# Reading a minibinder interface on a protein-tyrosine-phosphatase

The target, a protein-tyrosine-phosphatase from Piloderma croceum (possibly one domain of it): MDEDYFERRNLRIACTQKSSWEDFLPQASEILPRLYLSDMYTATNLITLSRLGITHVVSVVMDPWYRYPSDIQHMCLPIHDHPTSNIGDYLDSCIAWIRNALDKDENSRVMVHCMWGMSRSASVVIAYMMATQRMTLLKSLMYVKGKRRIVRPNRGFLGQLICYETKLNSRERLEGKVAVMAC

The starting binder, a 67-residue minibinder: MDLLDYFKGLDLDDSEEEMVKEFGKKYEKEFEELIKKNPLSPEQVKYIAQGMLQDYRQQKDDEDFDL

The two are predicted to dock like this:
Amino acid sequence: MDEDYFERRNLRIACTQKSSWEDFLPQASEILPRLYLSDMYTATNLITLSRLGITHVVSVVMDPWYRYPSDIQHMCLPIHDHPTSNIGDYLDSCIAWIRNALDKDENSRVMVHCMWGMSRSASVVIAYMMATQRMTLLKSLMYVKGKRRIVRPNRGFLGQLICYETKLNSRERLEGKVAVMAC
Amino acid sequence: MDLLDYFKGLDLDDSEEEMVKEFGKKYEKEFEELIKKNPLSPEQVKYIAQGMLQDYRQQKDDEDFDL
């Protein structure tokens, strides 16, 4: 309990780093090679998507009104930006979808977005960082915020990301035990 | 049109109204400079203003959360 409180506090302090107001302009942020985080205006601008070579879109919004051409693969996570919304249960399936897109075809380029690219979509990308780059939650949050200054997951999502970090750490321990046994 | 005009008609409680007024006083000049520098549609300007307010709201929540 006390450890969870201090971890949450440290994550929120990391989110207090200042952004300039230009950082709120519609724009795409390349977080990792071929992985982008953006607002809804950018993610629904087909000229921008074509220029960036986007082949896959993850929309983290409750009711997406926009439909993509058939050559763009689209996944929707129906999530409100509210502390009580459940994002954690979607993380494994969403990360697997993104990983499959990027690993199976070197020409695949994935954009993850919500309304402002601050909380919902940022939480997905932070979770992806933890799972694929074997980084701590704090380091992943700081890395993503360094690429997109307005990133600030809501407190409920931060809590769910802490839970996800624990889940990933448990898998890594188990994978380590399996690898040792196989030797 | 000033920053606060983009929040008119929202269903705000009393604490939210006070926070929005504080936000508007603090950031109006920066917002005007942003709009001047960038050719944006009225819808995009509203979108940006709402994003800036969301960031400010979370910042105030973080300040109140800390002991």
């Amino acid at each position: 309990m006390d450890e969870d409180y201090f971890e949450r506090r440290n994550l929120r302090i990391a989110c207090t780093q200042k952004s300039s107001w230009e950082d709120f302009l519609p724009q795409a942020s390349e977080i990792l090679p071929r992985l982008y985080l953006s607002d809804m205006y950018t993610a629904t601008n087909l000229i921008t998507l074509s220029r960036l070579g986007i082949t896959h879109v993850v929309s983290v919004v409750m009711d997406p009104w926009y439909r993509y051409p058939s050559d763009i693969q689209h996944m929707c996570l129906p999530i409100h930006d509210h502390p009580t919304s459940n994002i954690g249960d979607y993380l494994d399936s969403c990360i697997a979808w993104i990983r499959n897109a990027l690993d199976k075809d070197e020409n695949s380029r994935v954009m993850v977005h919500c309304m402002w690219g601050m909380s919902r979509s940022a939480s997905v990308v932070i979770a992806y960082m933890m799972a694929t780059q074997r980084m701590t939650l704090l380091k992943s949050l700081m890395y993503v915020k360094g690429k997109r200054r307005i990133v600030r997951p809501n407190r409920g999502f931060l809590g769910q990301l802490i839970c996800y970090e624990t889940k990933l750490n448990s898998r890594e321990r188990l994978e380590g035990k399996v690898a040792v046994m196989a030797c | 049109m000033d920053l606060l005009d983009y929040f008119k008609g929202l269903d705000l409680d009393d604490s939210e109204e006070e926070m929005v007024k504080e936000f508007g006083k603090k950031y109006e000049k920066e917002f005007e400079e942003l709009i001047k520098k960038n050719p944006l549609s009225p819808e995009q300007v509203k979108y940006i203003a709402q994003g800036m307010l969301q960031d400010y709201r979370q910042q105030k929540d973080d300040e109140d959360f800390d002991l």

At the outset, the binder's helix 2 and the following loop lay against target Trp21, Glu22 and Leu25. Helix 3 ran from target Tyr41 and Pro26, past Phe24, Trp116 and Met118, to a basic patch formed by target Arg12, Arg152 and Arg155. A short tail followed.

All structures and effects described here were computed, not measured, with each predicted complex judged at its interface. Each candidate added mutations to the incumbent, the best design up to that point, and was compared with it.

## The tail and the contact with target Trp116

The interaction between the target and the p.Asp66Tyr variant was predicted to be unaffected. In the binder's tail, Asp66 had only grazed target Arg9, and tyrosine merely brushed target Tyr5 and Arg12. The ring apparently found nowhere to settle, and the starting design remained the incumbent.

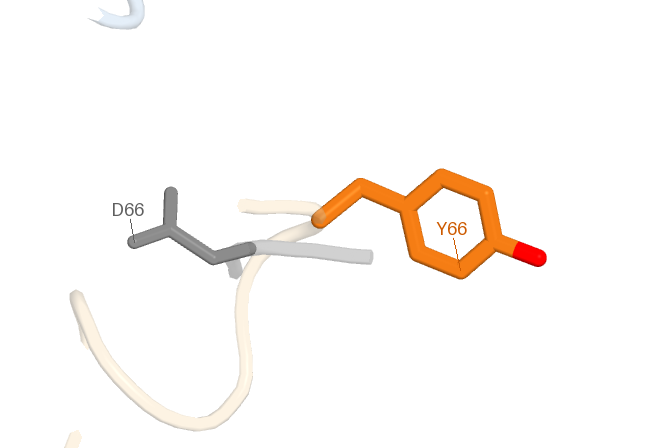
The p.Asp66Tyr site, with the old binder laid onto the new pose and no target residue near enough to draw; close-ups show old side chains in gray, new ones in orange and target residues in blue. Dashes in these pictures mark polar contacts in a single prediction; the discussion ignores those that don't recur across predictions.

With p.Gln50Leu, binding was expected to stay level with the incumbent. Glutamine and leucine both rested against target Trp116 from helix 3. A more hydrophobic side chain reached no new partner, and it was not kept.

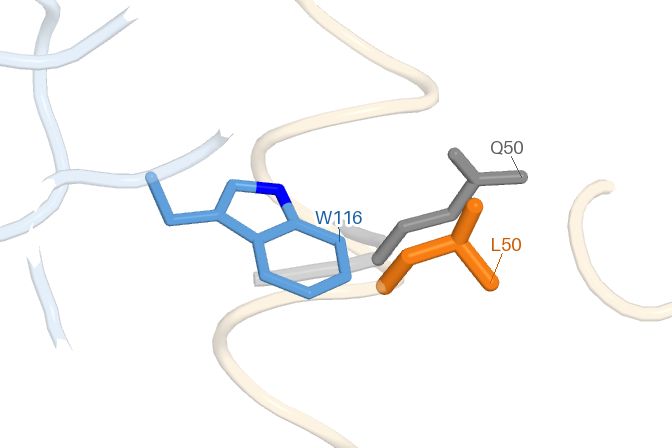
The p.Gln50Leu mutation beside target Trp116.

Carrying p.Leu67Gln, the binder was predicted to be no different from the incumbent. The terminal leucine had hardly reached target Tyr5, and glutamine made no lasting contact. Binder Asp61 also lost its salt bridge to target Arg155, at no evident cost. Leu67 stayed.

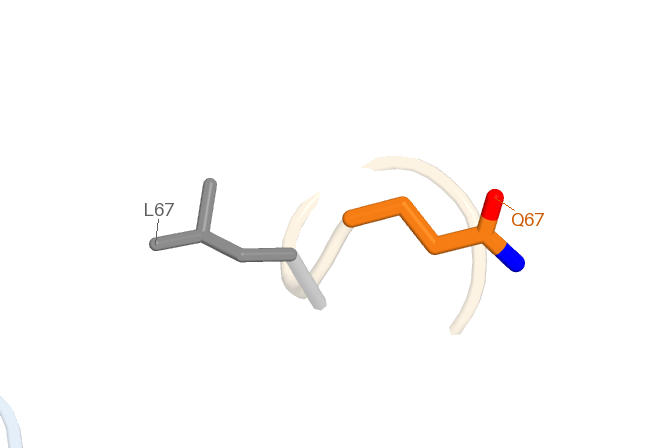
The p.Leu67Gln site, with the old binder laid onto the new pose and no target residue close enough to show.

## Helix 3 and its neighboring loops

The binder with p.Gln44Ile/p.Tyr47Phe was a stronger predicted hit than the incumbent. Ile44 kept glutamine's contact with target Tyr41 and added Pro26. Phe47 also reached Pro26 and still lay against target Asp39, Tyr41, Met115 and Trp116, although tyrosine's hydrogen bonds to the last two were gone. Nonpolar side chains plausibly suited the proline and tyrosine rings, but neither mutation could be credited alone. Both were carried forward.

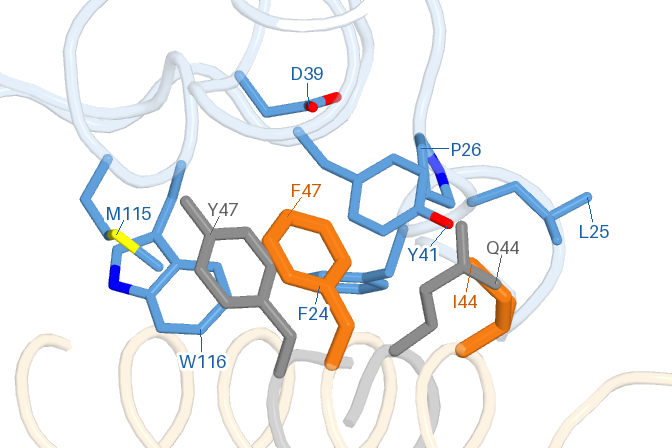
The p.Gln44Ile/p.Tyr47Phe mutations among target Pro26, Asp39, Tyr41, Met115 and Trp116.

For p.Asp62Tyr/p.Phe65Glu, the modelled interaction with the target was essentially unchanged. Asp62, near the end of helix 3, had formed a salt bridge with target Arg152. Tyrosine instead spread across target Cys15, Thr16, Arg152, Asn154, Arg155 and Leu158, and hydrogen-bonded to the Pro153 backbone. In the tail, Glu65 added a salt bridge to target Arg155, where phenylalanine had only packed. Gains and losses may have cancelled, and the pair was set aside.

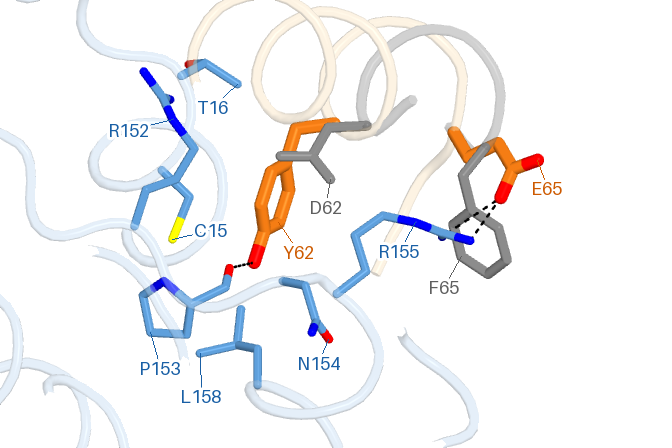
The p.Asp62Tyr/p.Phe65Glu mutations with target Cys15, Thr16, Pro153, Arg155 and Leu158.

Once p.Asn38Tyr/p.Gln50His was introduced, binding was expected to increase. In the loop before helix 3, Asn38 had touched target Trp21, whereas tyrosine lay against Glu22 and Leu25. Binder Phe23 and Tyr27 gained contact with target Trp21, and His50 simply preserved the contact with target Trp116. Better coverage around Trp21 and Leu25 offered a likely explanation, though the mutations were not separated. This candidate became the incumbent.

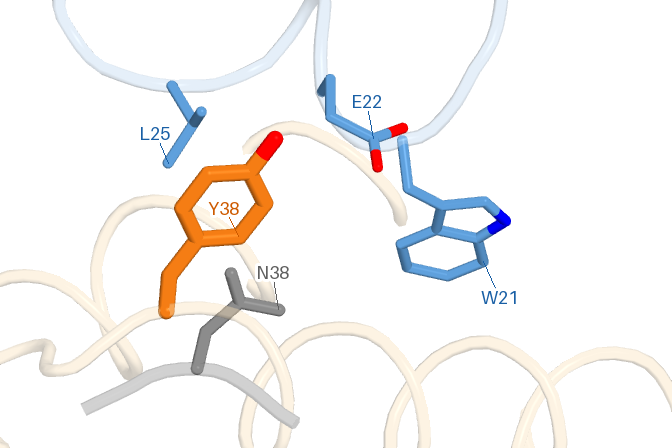
The p.Asn38Tyr mutation with target Trp21, Glu22 and Leu25.

Carrying p.Tyr38Gly/p.Ile44Phe, the binder was predicted to be far weaker than the incumbent. Phe44 met the same target residues as isoleucine, Pro26 and Tyr41, but Gly38 left target Glu22 and Leu25 without the tyrosine ring. Binder Phe23 and Leu34 lost contacts nearby. Glycine removes packing surface and loosens a loop, which could explain the drop, although a poorly fitting Phe44 could not be excluded. Both were discarded.

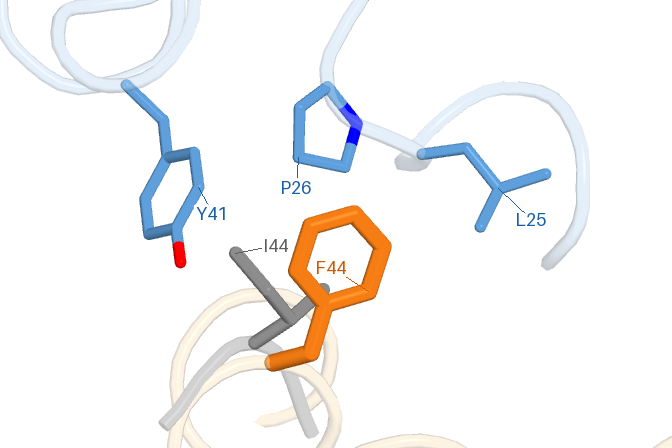
The p.Ile44Phe mutation near target Leu25, Pro26 and Tyr41.

The binder with p.Phe47Ile/p.Phe65Asp was a comparable predicted hit to the incumbent. Ile47 held target Pro26 and Tyr41 but no longer reached Asp39 or Trp116. Asp65 kept phenylalanine's contact with target Arg155 and formed salt bridges with Arg8 and Arg12. Charge pairing in the tail may have offset the lost aromatic packing. The incumbent stood.

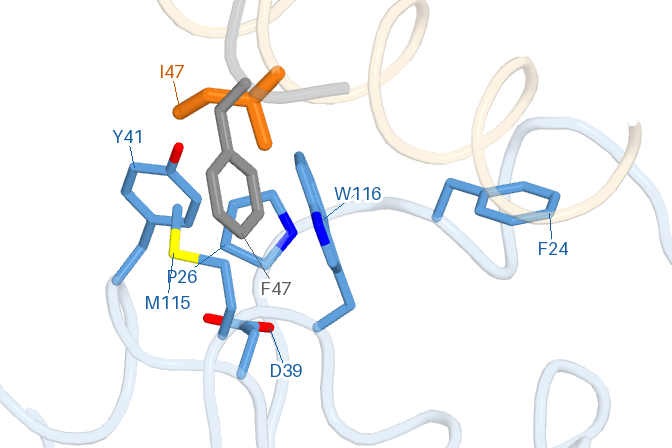
The p.Phe47Ile mutation with target Pro26, Asp39, Tyr41 and Trp116.

The interaction of the p.Glu43Asp variant with the target was computed to be about the same. On helix 3, Glu43 had packed against target Tyr41 and hydrogen-bonded to it, while the shorter aspartate scarcely reached it. That bond seemed to contribute little, perhaps because water competes well for polar groups at an interface's edge. Glu43 was retained.

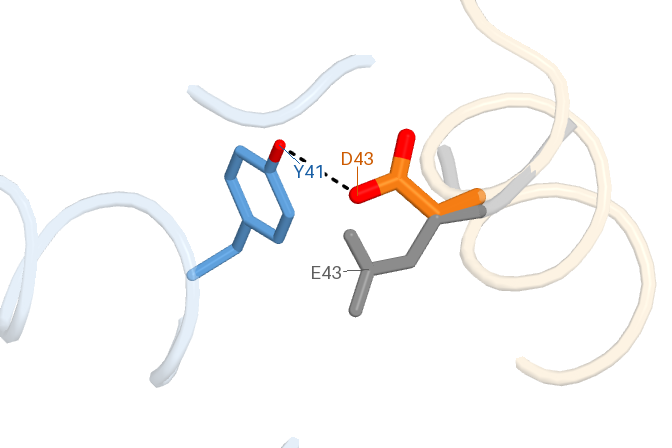
The p.Glu43Asp mutation next to target Tyr41.

## The surface around target Arg152

With p.Gln58Ile, binding was expected to match the incumbent's. From helix 3, isoleucine lay against target Arg152 and Asn154 just as glutamine had. Elsewhere, binder Gln54 gained a hydrogen bond to target Asp81, and binder Asp62 lost its salt bridge to target Arg152. The position seemed to accept either polarity, and the mutation was not adopted here.

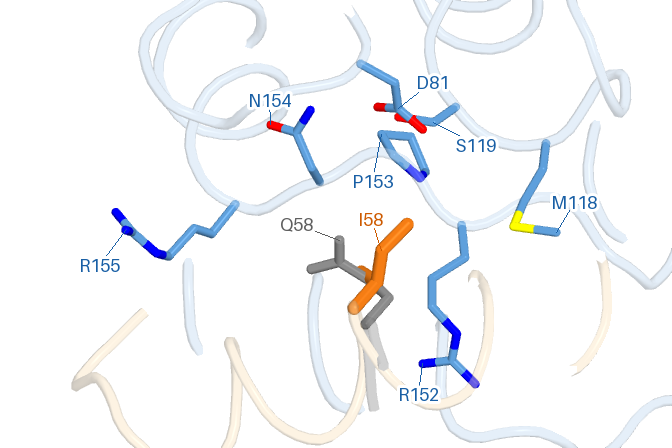
The p.Gln58Ile mutation with target Arg152, Pro153 and Asn154.

Carrying p.Asp62Tyr alone, the binder was predicted to be stronger than the incumbent. Aspartate had touched target Arg12 and paired with Arg152. Tyrosine gave up that salt bridge but nestled among target Cys15, Thr16, Leu158 and the stretch from Arg152 to Arg155. It hydrogen-bonded to the backbone of target Pro153, Asn154 and Arg155, while its own backbone bonded to Arg12.

Tyrosine suits such a recess because its ring buries surface while its hydroxyl satisfies backbone groups. The earlier neutral result with Tyr62 could have reflected either the accompanying Glu65 or the different incumbent. Tyr62 was carried forward.

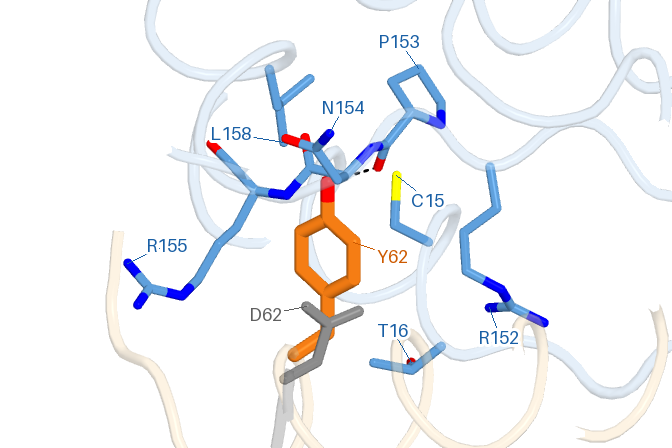
The p.Asp62Tyr mutation among target Cys15, Thr16, Leu158 and Arg152 to Arg155.

The binder with p.Gln54Arg/p.Gln58Ile was a stronger hit in the predictions. On helix 3, Arg54 kept glutamine's packing against target Trp116 and Met118, and extended to target Asp81, forming a salt bridge and a hydrogen bond to its backbone. Ile58 touched target Arg152 as well as Asn154. Since Ile58 alone had been neutral on an earlier incumbent, the long, positively charged arginine was the likelier contributor. Both joined the incumbent.

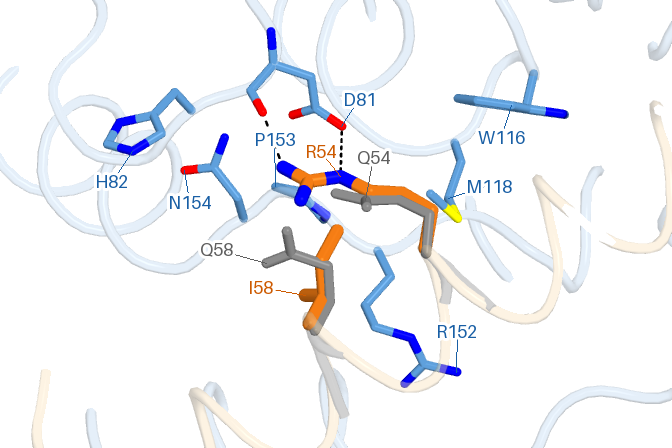
The p.Gln54Arg/p.Gln58Ile mutations with target Asp81, Trp116, Met118, Arg152 and Asn154.

## Target Trp21 and the length of the interface

The interaction between the target and the p.Leu3Ile/p.Glu30Asp variant was predicted to suffer. Leu3, on helix 1, had touched target Trp21, and isoleucine did not. On helix 2, Asp30 stayed against Trp21 and gained a backbone hydrogen bond to it, but lost glutamate's salt bridge to target Lys18. Binder Phe23, Tyr27 and Phe31 also left Trp21, while Glu33 and Tyr38 moved onto it. These chemically conservative swaps apparently disturbed the fit around the tryptophan, and neither was kept.

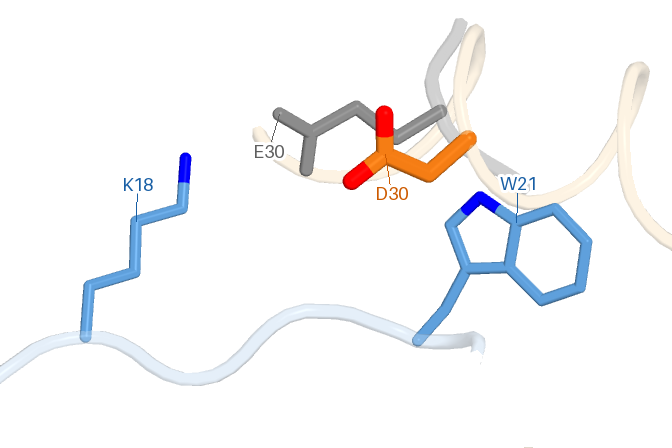
The p.Glu30Asp mutation with target Lys18 and Trp21.

Once p.Phe47Ile/p.Phe65Asp was tried on the current incumbent, binding was expected to decrease sharply. Phe47 had spanned target Pro26, Asp39, Tyr41, Met115 and Trp116, with a backbone hydrogen bond to Trp116; isoleucine retained only Tyr41. Asp65 still touched target Arg155 but lacked Phe65's backbone hydrogen bond to Arg12, and this time it formed no salt bridges. A greater loss of packing, without compensation in the tail, could explain why a previously neutral pair now fared so poorly. Both phenylalanines stayed.

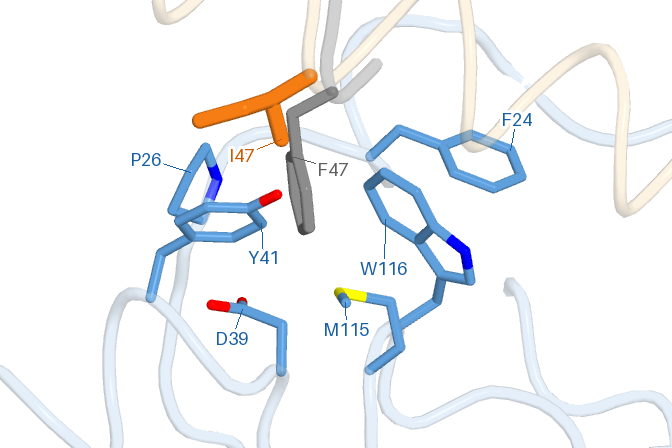
The p.Phe47Ile mutation with target Pro26, Tyr41, Met115 and Trp116.

Carrying p.Tyr27Gln/p.Leu34Phe, the binder was predicted to be stronger than the incumbent. On helix 2, Gln27 kept tyrosine's contact with target Trp21 and added a hydrogen bond to it. Phe34 covered target Trp21 and Glu22, as leucine had, and also reached Leu25. Binder Ile48, Ala49 and Met52 gained contacts nearby, although Lys37 lost a salt bridge to target Glu22. The pair seemingly enclosed the tryptophan more snugly, and both were adopted.

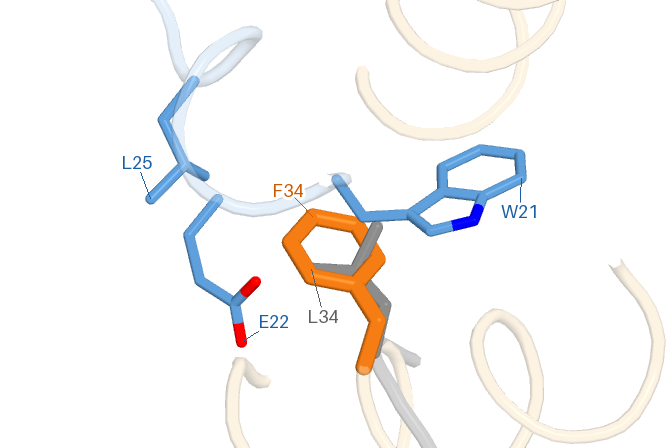
The p.Leu34Phe mutation against target Trp21, Glu22 and Leu25.

The binder with p.Asp55Glu/p.Gln59Ser was modelled as a comparable hit to the incumbent. On helix 3, Glu55 preserved aspartate's links to target Ser19, Phe24 and Arg152, adding a hydrogen bond to the Ser19 backbone but leaving Met118. Ser59 still touched target Thr16 but lost glutamine's hydrogen bond to its backbone. The exchange appeared roughly even and was not kept.

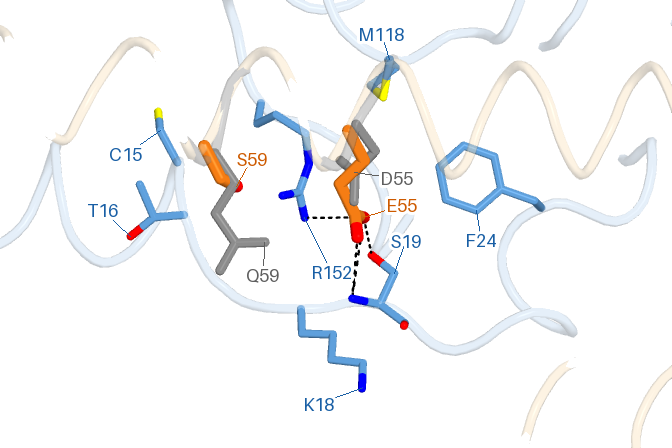
The p.Asp55Glu/p.Gln59Ser mutations with target Thr16, Ser19, Phe24 and Arg152.

The interaction with the target was again predicted to be unaffected by p.Leu67Gln. Leu67 now rested on target Arg8 and Leu158, and glutamine let go of both, while binder Asp66 gained a salt bridge to target Arg12. A mobile terminus can probably trade such contacts cheaply. The incumbent was unchanged.

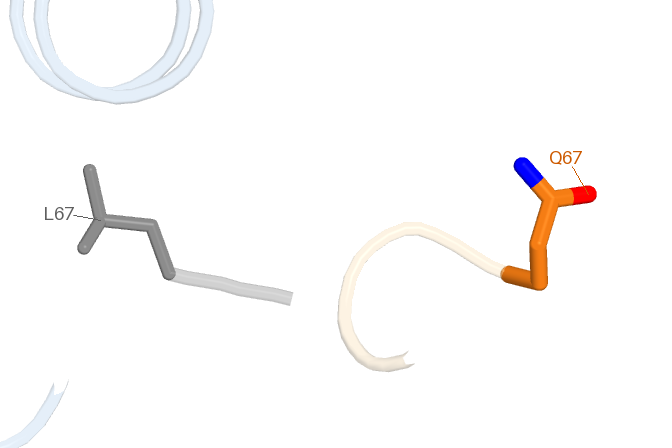
The p.Leu67Gln site, showing the old binder laid onto the new pose with no target residue within drawing distance.

With p.Ile48Tyr/p.Ile58Thr, binding was expected to fall below the incumbent's. From helix 3, Ile48 had fitted among target Trp21, Phe24, Leu25 and Pro26. Tyrosine lost Trp21, and binder Leu40, Ile44 and Phe47 lost contacts with target Leu25 or Pro26. Thr58 kept target Arg152 but not Asn154. The bulky tyrosine may have pushed its neighbors off the surface, though threonine's share was unresolved. Neither was retained.

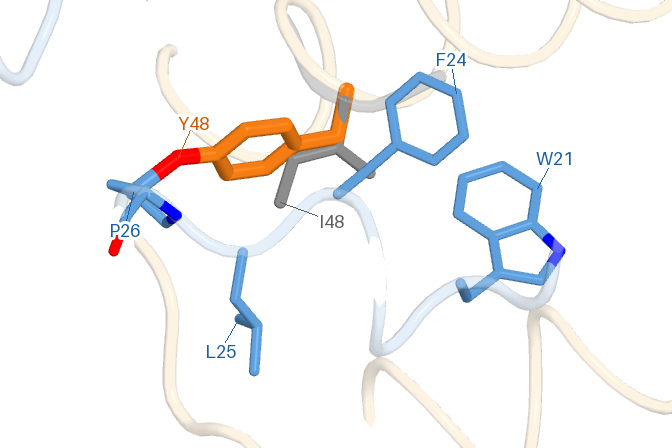
The p.Ile48Tyr mutation with target Trp21, Phe24, Leu25 and Pro26.

## What the target wanted from a binder

The best design overall was the incumbent established by p.Tyr27Gln/p.Leu34Phe. It also carried p.Asn38Tyr, p.Gln44Ile, p.Tyr47Phe, p.Gln50His, p.Gln54Arg, p.Gln58Ile and p.Asp62Tyr. It was predicted to bind far better than the starting design, with a confidently modelled interface.

Its sequence: MDLLDYFKGLDLDDSEEEMVKEFGKKQEKEFEEFIKKYPLSPEIVKFIAHGMLRDYRIQKDYEDFDL

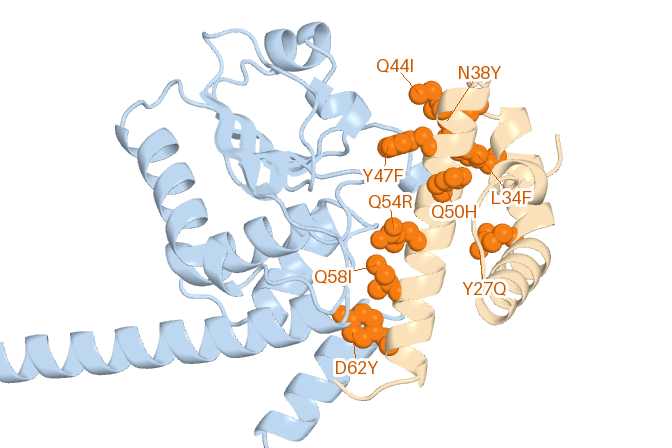
The whole final complex, with the target in pale blue, the binder in pale orange and side chains that differ from the start as orange spheres.

The predictions favored close nonpolar packing over target Trp21, Phe24, Leu25, Pro26 and Tyr41. On the binder, this meant aromatic rings at 34, 38 and 47, branched aliphatic side chains at 44 and 48, and a glutamine at 27 that hydrogen-bonded to target Trp21. Support for these came from paired mutations, so individual contributions remained uncertain.

Further along helix 3, the predictions favored a long, basic side chain at 54 to reach target Asp81, and tyrosine at 62 to fill the recess by target Pro153 and Leu158, the one gain isolated by a single mutation. Either acidic residue at 55 paired with target Arg152. Binder positions 43, 50, 66 and 67 tolerated the replacements tried, and 58 accepted glutamine or isoleucine.

The predictions disfavored candidates that stripped the side chain from 38 while enlarging 44, put a bulky ring at 48 alongside threonine at 58, or disturbed the packing around target Trp21 through positions 3 and 30. They also argued against giving up the ring at 47 and relying on charge pairs in the tail to make up the loss.